# Mutating an antibody Fv against N(4)-acetylcytidine amidohydrolase

The target is N(4)-acetylcytidine amidohydrolase from Shewanella sp., possibly a single domain of it. All structures and binding effects here come from computation rather than laboratory measurement.

Target sequence: MLTKITFFERFEQDILSGAKTITLRDEAESHVFAGQILPVSTFEDDRWFCDIEVIEVVPVLFSELTEQHAAQENMTLPELRRVIQEIYPGLEQLFQIRFCLVQ

Starting Fv, numbered sequentially along each chain: VH: QVQLVQSGAEVKKPGSSVKVSCKASGGTLNRSLVSWVRQAPGQGLEYLGWIIPEDGTTKYNEKFKGRVTITADKSTSTAYMELSSLRSEDTAVYYCARLPEFFGTVSEHADYWGQGTMVTVSS VL: DVVMTQSPLSLPVTLGQPASISCRSSQSLLDSNGNSLLYWFQQRPGQSPRRLIYKGSNRVSGVPDRFSGSGSGTDFTLKISRVEAEDVGVYYCMQDLQNRVTFGQGTKLEIK

This is the structural model for those sequences.
């Protein structure tokens, strides 16, 4: 069960502004639940910068990824698909974690 | 598939510096972390440090702090490792390795290694 | 610094038989999420290293399922259930606690 989540520092402002409210994960990093509060830190120096509340965790098939999923990662859909297949050849299922900033 | 191509072998004198390049072929170094690791002949692996090319953040093994500099040039998709004040014990194969980003953080699911660069330090 | 100690340093094995490599750290590798920051790498003769296992027991994509990692905290094991000719090489454990990466000495696996 995750008790902390990490992002590259360049995502900090997107999260704090509410522009980024979705992240995708593989099964190994999908063990969170709706209502869970997670501290968020930067990858670079493990600096805490906010707390988020998990709103939902839903499975998403690779074949059913959308332009909206890609936009949350600042990519086009073809780019998103290519990146996933580079990292995880043959991956069929991801998990969408929707969250909001804890104010 | 992104391939990492490193610069060619080098022979250096003690006290000089070497700068090894690591170019992403068929892609970019954006959305990744690039690590540097070395292996002296007949020895194990030794970590030097990493860079996040997109923001320039670096981390160094304290053993090499002051002698190692890791940089990246996003426009050419190339990372660099420079080691100064060379000694004979710096003779090694130097590797770069790319760990891609997976949705906002570093992926531990894949790594891509350059072919290695032999640096020989001899008088 | 965290010292990583592997055993054995040399591992001759018969094709088709299991192999087991031990790695011990001088301090606990557990992070706040309960993950052990322990990684296994393979270096085939004449090749660059590659990651096999991340965070103690998780297999990297494309690594055959005959490879498995186990253990937690300070004691870790890499197992190969049925050794194949392509498994010849040197295996390293690595820890990444507090960005102070260190490797074990390596275990050379050979077919006897």
């Amino acid at each position: 069960m995750l008790t902390k989540i990490t992002f590259f520092e360049r995502f900090e402002q997107d999260i704090l502004s509410g522009a980024k409210t979705i992240t995708l994960r593989d099964e190994a990093e999908s063990h969170v639940f709706a209502g869970q509060i997670l501290p968020v830190s930067t990858f670079e120096d493990d600096r805490w910068f906010c707390d988020i509340e998990v709103i939902e965790v839903v499975p998403v098939l690779f074949s059913e990824l959308t332009e909206q999923h890609a936009a949350q990662e600042n990519m086009t859909l073809p780019e998103l698909r290519r990146v996933i297949q580079e990292i995880y050849p043959g991956l069929e299922q991801l998990f969408q974690i929707r969250f909001c900033l804890v104010q | 598939q992104v391939q990492l191509v490193q610069s060619g072998a080098e022979v250096k004198k003690p006290g000089s510096s070497v700068k090894v390049s690591c170019k992403a072929s068929g892609g970019t170094l954006n959305r990744s972390l690039v690590s540097w690791v070395r292996q002296a002949p007949g020895q194990g692996l030794e970590y030097l440090g990493w860079i996040i090319p997109e923001d320039g953040t670096t981390k160094y093994n304290e053993k090499f702090k002051g002698r190692v500099t890791i940089t990246a040039d996003k426009s050419t998709s190339t990372a660099y490792m420079e080691l100064s004040s060379l000694r004979s014990e710096d003779t090694a194969v130097y590797y770069c390795a790319r760990l891609p980003e997976f949705f906002g953080t570093v992926s531990e699911h894949a790594d891509y290694w350059g072919q290695g660069t032999m640096v020989t330090v001899s008088s | 610094d965290v010292v990583m100690t592997q055993s054995p340093l040399s591992l001759p094995v018969t094709l088709g038989q299991p192999a087991s490599i031990s790695c011990r750290s001088s301090q606990s590798l557990l992070d706040s999420n309960g993950n052990s920051l322990l990684y296994w790498f393979q270096q085939r003769p004449g090749q660059s290293p590659r990651r096999l296992i991340y965070k103690g027991s998780n297999r990297v994509s494309g690594v055959p399922d005959r490879f498995s990692g186990s253990g937690s905290g300070t004691d870790f094991t890499l197992k190969i259930s049925r050794v194949e000719a392509e498994d010849v090489g040197v295996y390293y454990c690595m820890q990444d606690l507090q960005n102070r990466v260190t490797f074990g000495q390596g275990t050379k696996l050979e077919i006897k």

The target site combines hydrophobic surfaces, around Phe8 and Phe43 and around Ile84, Ile87 and Tyr88, with charged residues such as Arg10, Glu44 and Glu86. Below, binder residues are marked heavy-chain or light-chain, and unmarked residues belong to the target.

## Round 1: heavy-chain p.Ser107Leu

Heavy-chain Ser107, in CDR-H3, only grazes Ile87. The leucine variant is predicted to bind less tightly than the starting design and is dropped. Leucine reaches Ile87 and Tyr88, but CDR-H2 loses its Phe43 contacts and Arg10 salt bridge, suggesting that the added bulk shifts the binder.

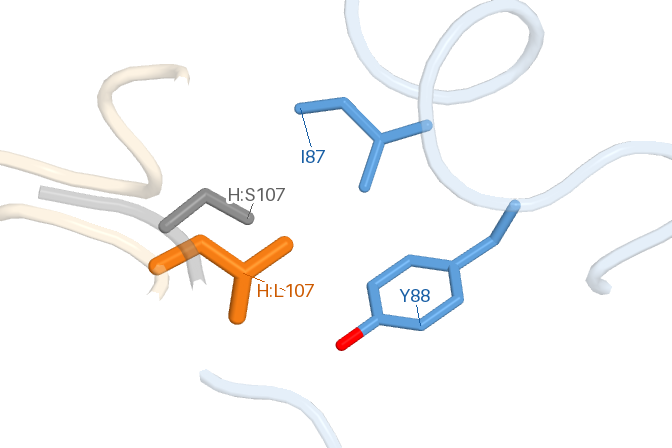
Heavy-chain p.Ser107Leu beside Ile87 and Tyr88, with the old side chain gray, the new one orange and target residues blue. These views use one predicted model apiece and draw its polar contacts as dashes; the description keeps to bonds found in a majority of the models.

## Round 2: heavy-chain p.His109Ala

Heavy-chain His109 hydrogen-bonds to Asp26 and rests against Tyr88. The model says alanine weakens the interface, so histidine stays. Alanine still touches Tyr88, but the lost polar contact with Asp26 may explain the cost.

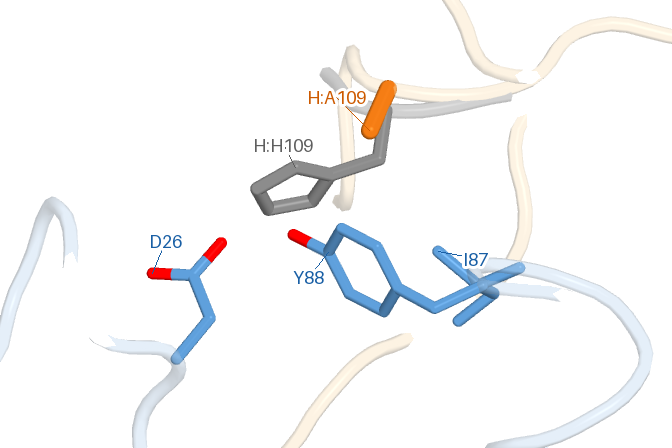
Heavy-chain p.His109Ala with Asp26, Ile87 and Tyr88.

## Round 3: heavy-chain p.Phe102Leu

Heavy-chain Phe102 lies against Ile87. With leucine introduced, predicted affinity rises, making this the best design so far. Leucine touches Ile84 and Tyr88 as well as Ile87, so a smaller, flexible side chain probably fits this hydrophobic patch better than a flat ring.

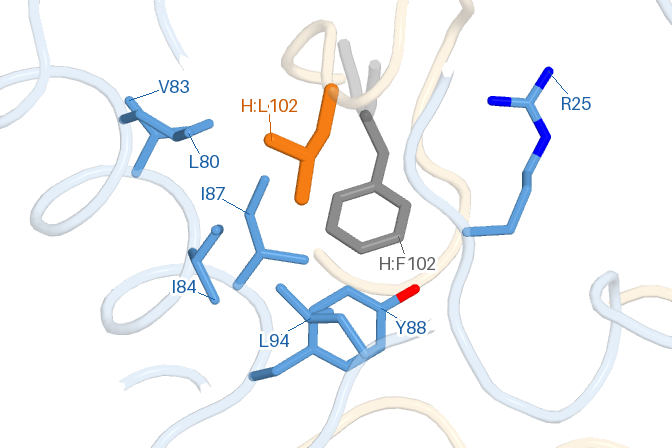
Heavy-chain p.Phe102Leu near Ile84, Ile87 and Tyr88.

## Round 4: heavy-chain p.Thr105Tyr

Heavy-chain Thr105 brushes Thr6, Phe7, Phe8 and Phe43. Tyrosine brings a predicted loss of affinity and is discarded. It reaches Arg25 and hydrogen-bonds to Glu29, while heavy-chain Phe103 loses Arg25 and Ile84. The large ring seems to gain contacts at its neighbor's expense.

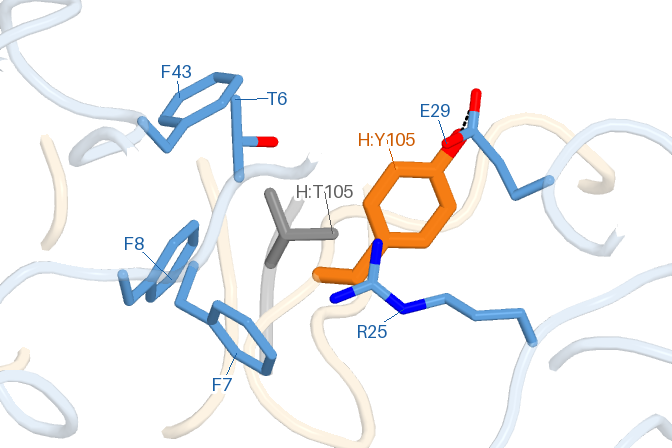
Heavy-chain p.Thr105Tyr with Phe8, Arg25 and Glu29.

## Round 5: heavy-chain p.Arg31Thr/p.Pro100Phe/p.Leu102Met/p.Phe103Lys

Heavy-chain Arg31 touches Asn74 and Met75, and heavy-chain Pro100 and Leu102 share Ile87. Heavy-chain Phe103 nestles among Leu24, Arg25, Ile84 and Leu94. Modelled binding gets far worse, and the set is dropped. The binder cannot be placed reliably. Putting lysine's charge in a largely hydrophobic pocket is a plausible cause, though no mutation is isolated.

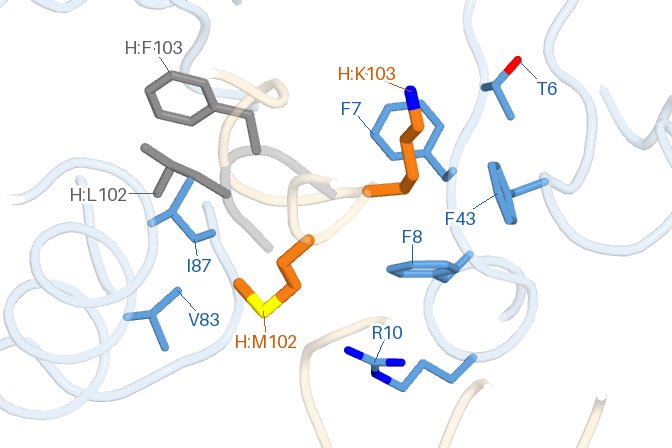
Heavy-chain p.Leu102Met/p.Phe103Lys with Phe8, Arg10 and Ile87, the old binder overlaid on the new pose.

## Round 6: heavy-chain p.Val106Pro

Heavy-chain Val106 sits against Phe8 and Phe43. Proline seems neutral for predicted binding, so valine stays. Proline keeps both aromatic partners, and new contacts elsewhere may offset heavy-chain Phe103 losing Ile84 and Leu94.

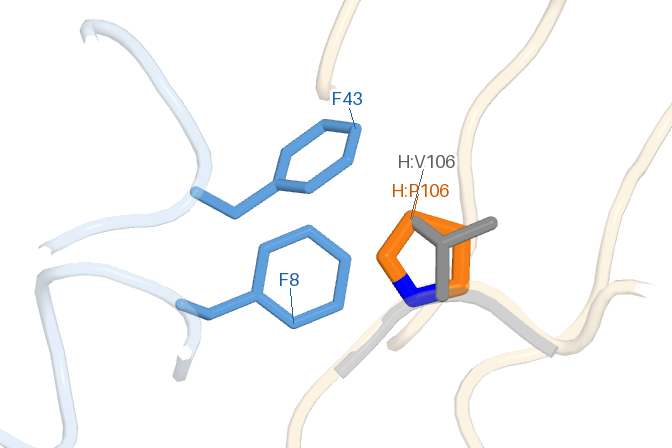
Heavy-chain p.Val106Pro with Phe8 and Phe43.

## Round 7: heavy-chain p.Arg31Val/p.Thr57Arg/p.His109Thr and light-chain p.Ser32His

Heavy-chain Arg31 contacts Asn74 and Met75, heavy-chain Thr57 touches Glu44, and heavy-chain His109 now meets Ile87 and Tyr88. The backbone of light-chain Ser32 hydrogen-bonds to Thr3. This variant is predicted to bind less tightly than the best design so far and is set aside.

The new valine touches Arg10, arginine forms salt bridges with Glu9 and Asp45, and threonine hydrogen-bonds to Tyr88. Histidine finds no steady partner. Meanwhile heavy-chain Ile52 leaves Phe8 and Phe43, and heavy-chain Glu54 loses its Arg10 salt bridge, losses that may outweigh the gains.

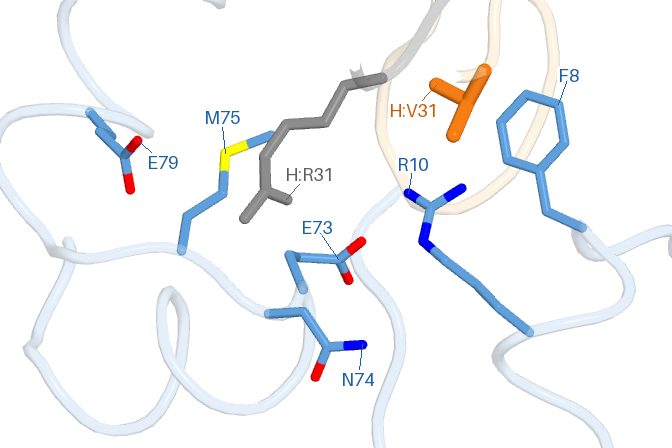
Heavy-chain p.Arg31Val with Arg10, Asn74 and Met75.

## Round 8: heavy-chain p.Glu54Tyr/p.Leu102Phe/p.Ser107Ala and light-chain p.Val101Ile

Heavy-chain Glu54 pairs with Arg10, heavy-chain Leu102 and Ser107 meet the Ile87 patch, and light-chain Val101 has no steady contact. The model says these mutations weaken the interface, and none is kept.

Tyrosine touches Arg10 without a salt bridge, and phenylalanine trades Ile84 for Arg25. Either change could contribute. Alanine keeps Ile87, and isoleucine still lacks a partner.

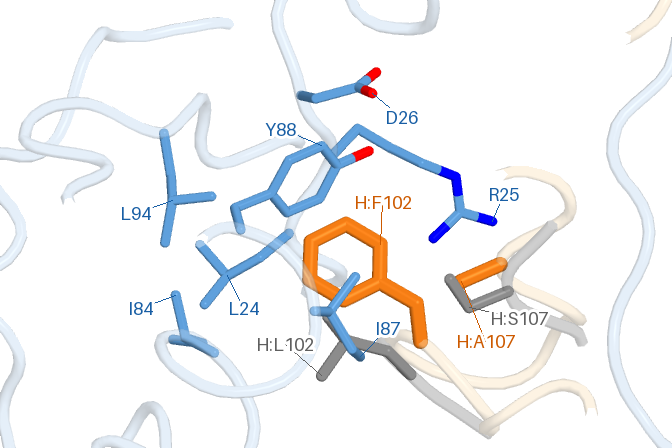
Heavy-chain p.Leu102Phe/p.Ser107Ala with Arg25, Ile84, Ile87 and Tyr88.

## Round 9: heavy-chain p.Trp50Val/p.Phe103Ile/p.His109Phe and light-chain p.Asn33Ile

Heavy-chain Trp50 touches Glu44, heavy-chain Phe103 occupies the Leu24 pocket, and heavy-chain His109 meets Ile87 and Tyr88. Light-chain Asn33 hydrogen-bonds to Thr3 and Lys4. With these mutations, predicted affinity falls sharply, and they are dropped. No dependable pose emerges, so contacts cannot explain the result, although both sets that replace heavy-chain Phe103 have ended this way.

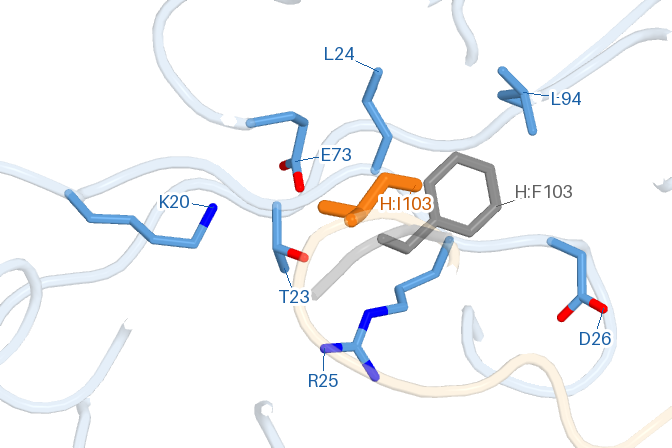
Heavy-chain p.Phe103Ile with Leu24, Arg25 and Leu94.

## Round 10: heavy-chain p.Arg31Tyr

Heavy-chain Arg31, in CDR-H1, touches Met75 and hydrogen-bonds to the Asn74 backbone, but lies near the positive Arg10. Tyrosine gives a predicted affinity gain, and this becomes the best design so far.

Tyrosine keeps Met75 and hydrogen-bonds to Glu79. Elsewhere, heavy-chain Arg98 gains a salt bridge with Glu86 as heavy-chain Glu54 loses its own with Arg10. The likely benefit combines less charge repulsion with a ring long enough to reach Glu79. Threonine and valine also remove the charge, but their accompanying mutations obscure their effect.

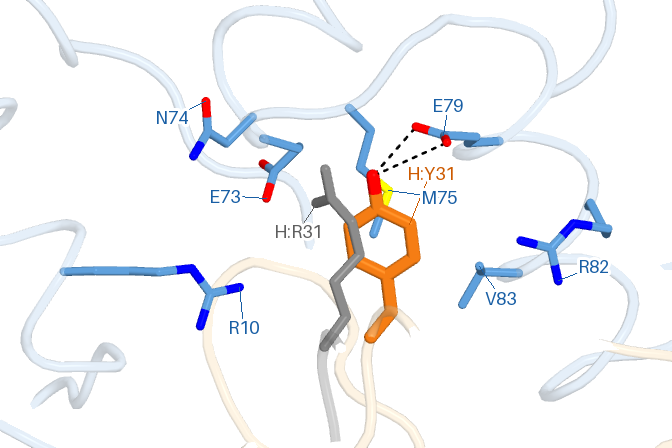
Heavy-chain p.Arg31Tyr with Arg10, Met75 and Glu79.

## Round 11: heavy-chain p.Val106Pro

In the updated design, heavy-chain Val106 still touches Phe8 and Phe43. With proline, modelled binding stays about where it is, and valine is retained. Both contacts persist, suggesting that either compact hydrophobic residue suits these rings.

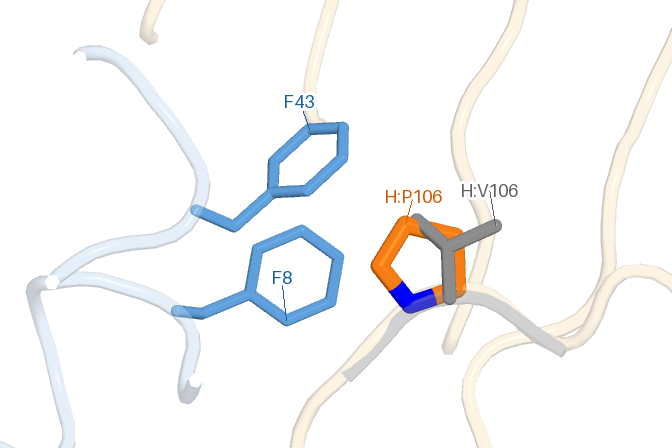
Heavy-chain p.Val106Pro beside Phe8 and Phe43.

## Round 12: heavy-chain p.Leu33Trp/p.Trp50Asn/p.Ile52His and light-chain p.Asn99Tyr

Heavy-chain Leu33, Trp50 and Ile52 together cover Phe8, Phe43 and Glu44, while light-chain Asn99 hydrogen-bonds to the Glu44 backbone. The set seems to hurt predicted binding badly and is discarded.

Tryptophan reaches the same patch and tyrosine contacts Phe43, Glu44 and Asp45, but asparagine and histidine make little contact. Heavy-chain Gly104 also loses its backbone hydrogen bond with Phe8. Replacing hydrophobic cover with polar side chains may be part of the cost.

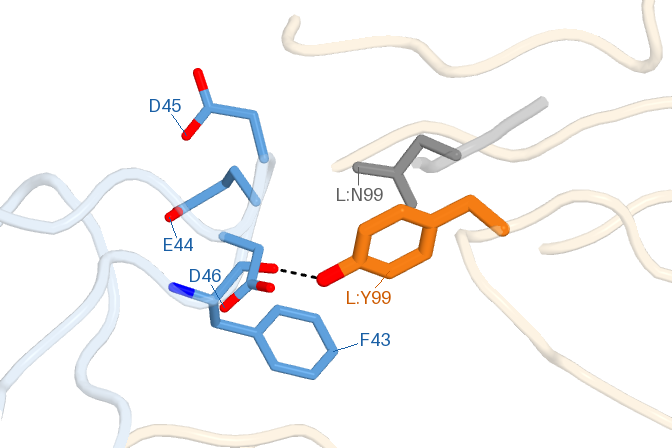
Light-chain p.Asn99Tyr with Phe43, Glu44 and Asp45.

## Round 13: heavy-chain p.Thr105Ala

Heavy-chain Thr105 only skims Thr6, Phe7, Phe8 and Phe43. The alanine variant is predicted to bind far less tightly, so threonine stays. Alanine's contacts are similarly faint and do not explain the drop. Heavy-chain Phe103 gains backbone hydrogen bonds to Thr23 and Glu73, hinting at a rearranged loop. Since both larger and smaller replacements fare worse, threonine may help set the shape of CDR-H3.

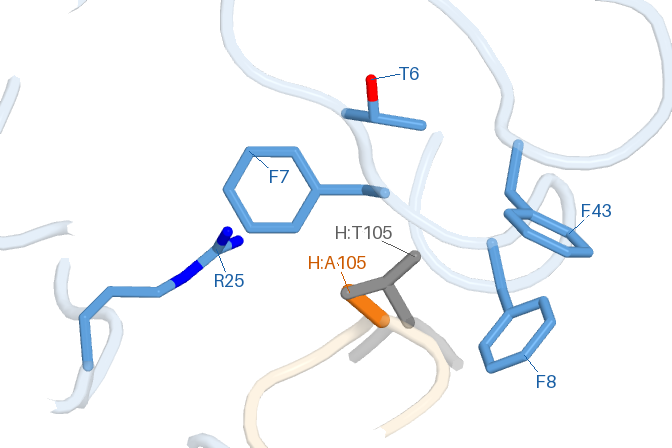
Heavy-chain p.Thr105Ala with Thr6, Phe8 and Arg25.

## Round 14: heavy-chain p.Glu101Trp/p.Gly104Arg/p.Val106Glu/p.Ser107Trp

Heavy-chain Glu101 forms a salt bridge with Arg10, and heavy-chain Gly104 bonds to the Phe8 backbone. Heavy-chain Val106 touches Phe8 and Phe43, and heavy-chain Ser107 touches Ile87. The model says the set greatly weakens the interface, and it is dropped.

Heavy-chain Trp101 touches Arg10 without pairing charges, and heavy-chain Trp107 has no steady partner. The arginine pairs with Glu29 but approaches the positive Arg25, while the glutamate moves to Ile87 and Tyr88. So much bulk and charge probably disrupts the loop's fit.

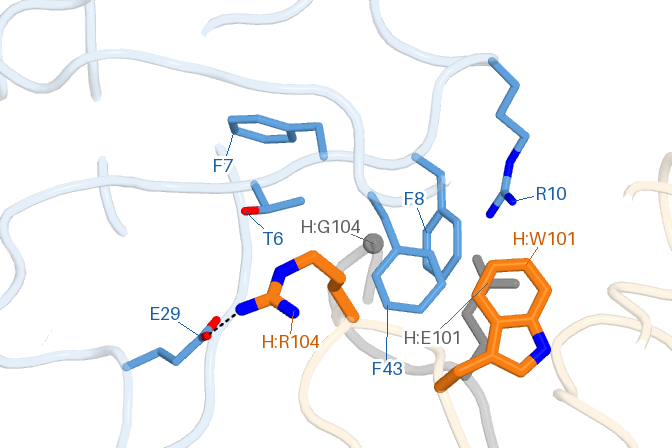
Heavy-chain p.Glu101Trp/p.Gly104Arg with Phe8, Arg10 and Glu29, the old binder overlaid on the new pose.

## Round 15: heavy-chain p.Leu102Val/p.Val106Pro/p.Ala110Val and light-chain p.Ser32Ala

Heavy-chain Leu102 touches Val83, Ile84, Ile87 and Tyr88, heavy-chain Val106 meets Phe8 and Phe43, and heavy-chain Ala110 has no steady contact. Light-chain Ser32 hydrogen-bonds to Thr3 and Lys4. Predicted affinity rises slightly, and the whole set is carried forward.

Heavy-chain Val102 keeps Val83 and Ile87, proline keeps both rings, and heavy-chain Val110 reaches Ile87. Light-chain Ala32 retains the backbone bond to Thr3 and rests against Lys4. Extra cover on Ile87 may help, but no single mutation can be credited.

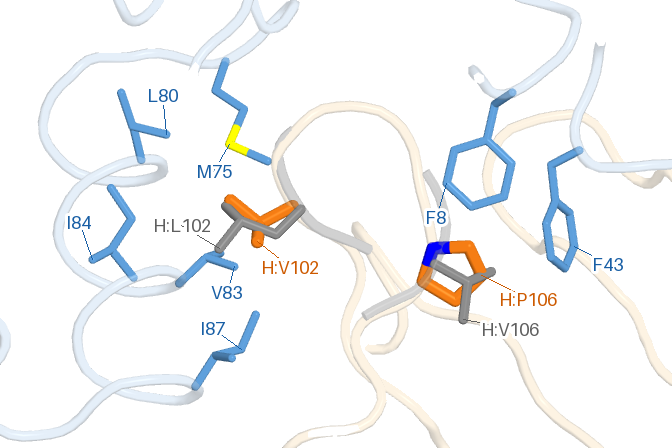
Heavy-chain p.Leu102Val/p.Val106Pro with Phe8, Phe43, Val83 and Ile87.

## Round 16: heavy-chain p.Pro100Leu

Heavy-chain Pro100 lies against Glu86 and Ile87. Leucine gives about equal predicted affinity, so proline stays. Leucine keeps the same partners while heavy-chain Tyr112 loses its packing against Glu86, so the extra bulk apparently adds little.

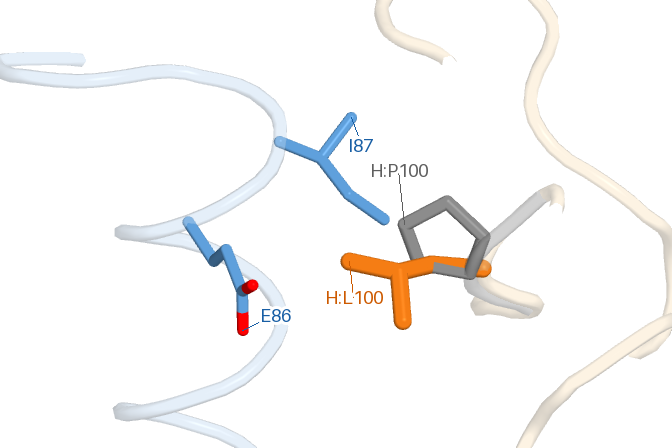
Heavy-chain p.Pro100Leu with Glu86 and Ile87.

## The final design and what the target wants

The best design overall comes from round 15 and is predicted to bind far better than the start, with a confidently modelled interface. It carries heavy-chain p.Arg31Tyr/p.Phe102Val/p.Val106Pro/p.Ala110Val and light-chain p.Ser32Ala.

Final sequence: VH: QVQLVQSGAEVKKPGSSVKVSCKASGGTLNYSLVSWVRQAPGQGLEYLGWIIPEDGTTKYNEKFKGRVTITADKSTSTAYMELSSLRSEDTAVYYCARLPEVFGTPSEHVDYWGQGTMVTVSS VL: DVVMTQSPLSLPVTLGQPASISCRSSQSLLDANGNSLLYWFQQRPGQSPRRLIYKGSNRVSGVPDRFSGSGSGTDFTLKISRVEAEDVGVYYCMQDLQNRVTFGQGTKLEIK

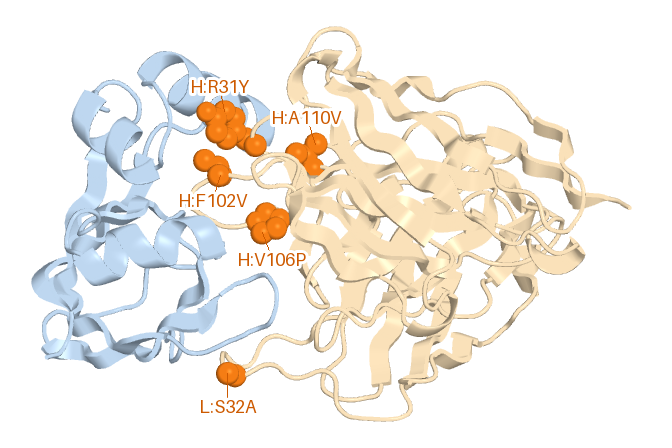
The final complex, with the target pale blue, the binder pale orange and side chains that differ from the start as orange spheres.

The predictions favor an interface carried by CDR-H3. Heavy-chain Phe103 fills the Leu24 pocket, heavy-chain Gly104 bonds to the Phe8 backbone, and heavy-chain Glu101 pairs with Arg10, though none is tested alone. Heavy-chain positions 102 and 110 suit modest aliphatic side chains against Ile87, position 106 accepts valine or proline, and position 105 favors threonine despite its light contacts.

Around this loop, the predictions favor tyrosine at heavy-chain position 31, histidine at 109, and hydrophobic residues at 33, 50 and 52 over Phe8 and Phe43. They argue against bulk at heavy-chain positions 105 and 107, alanine at 105 or 109, new charges at the loop's tip, and contacts gained by displacing established ones.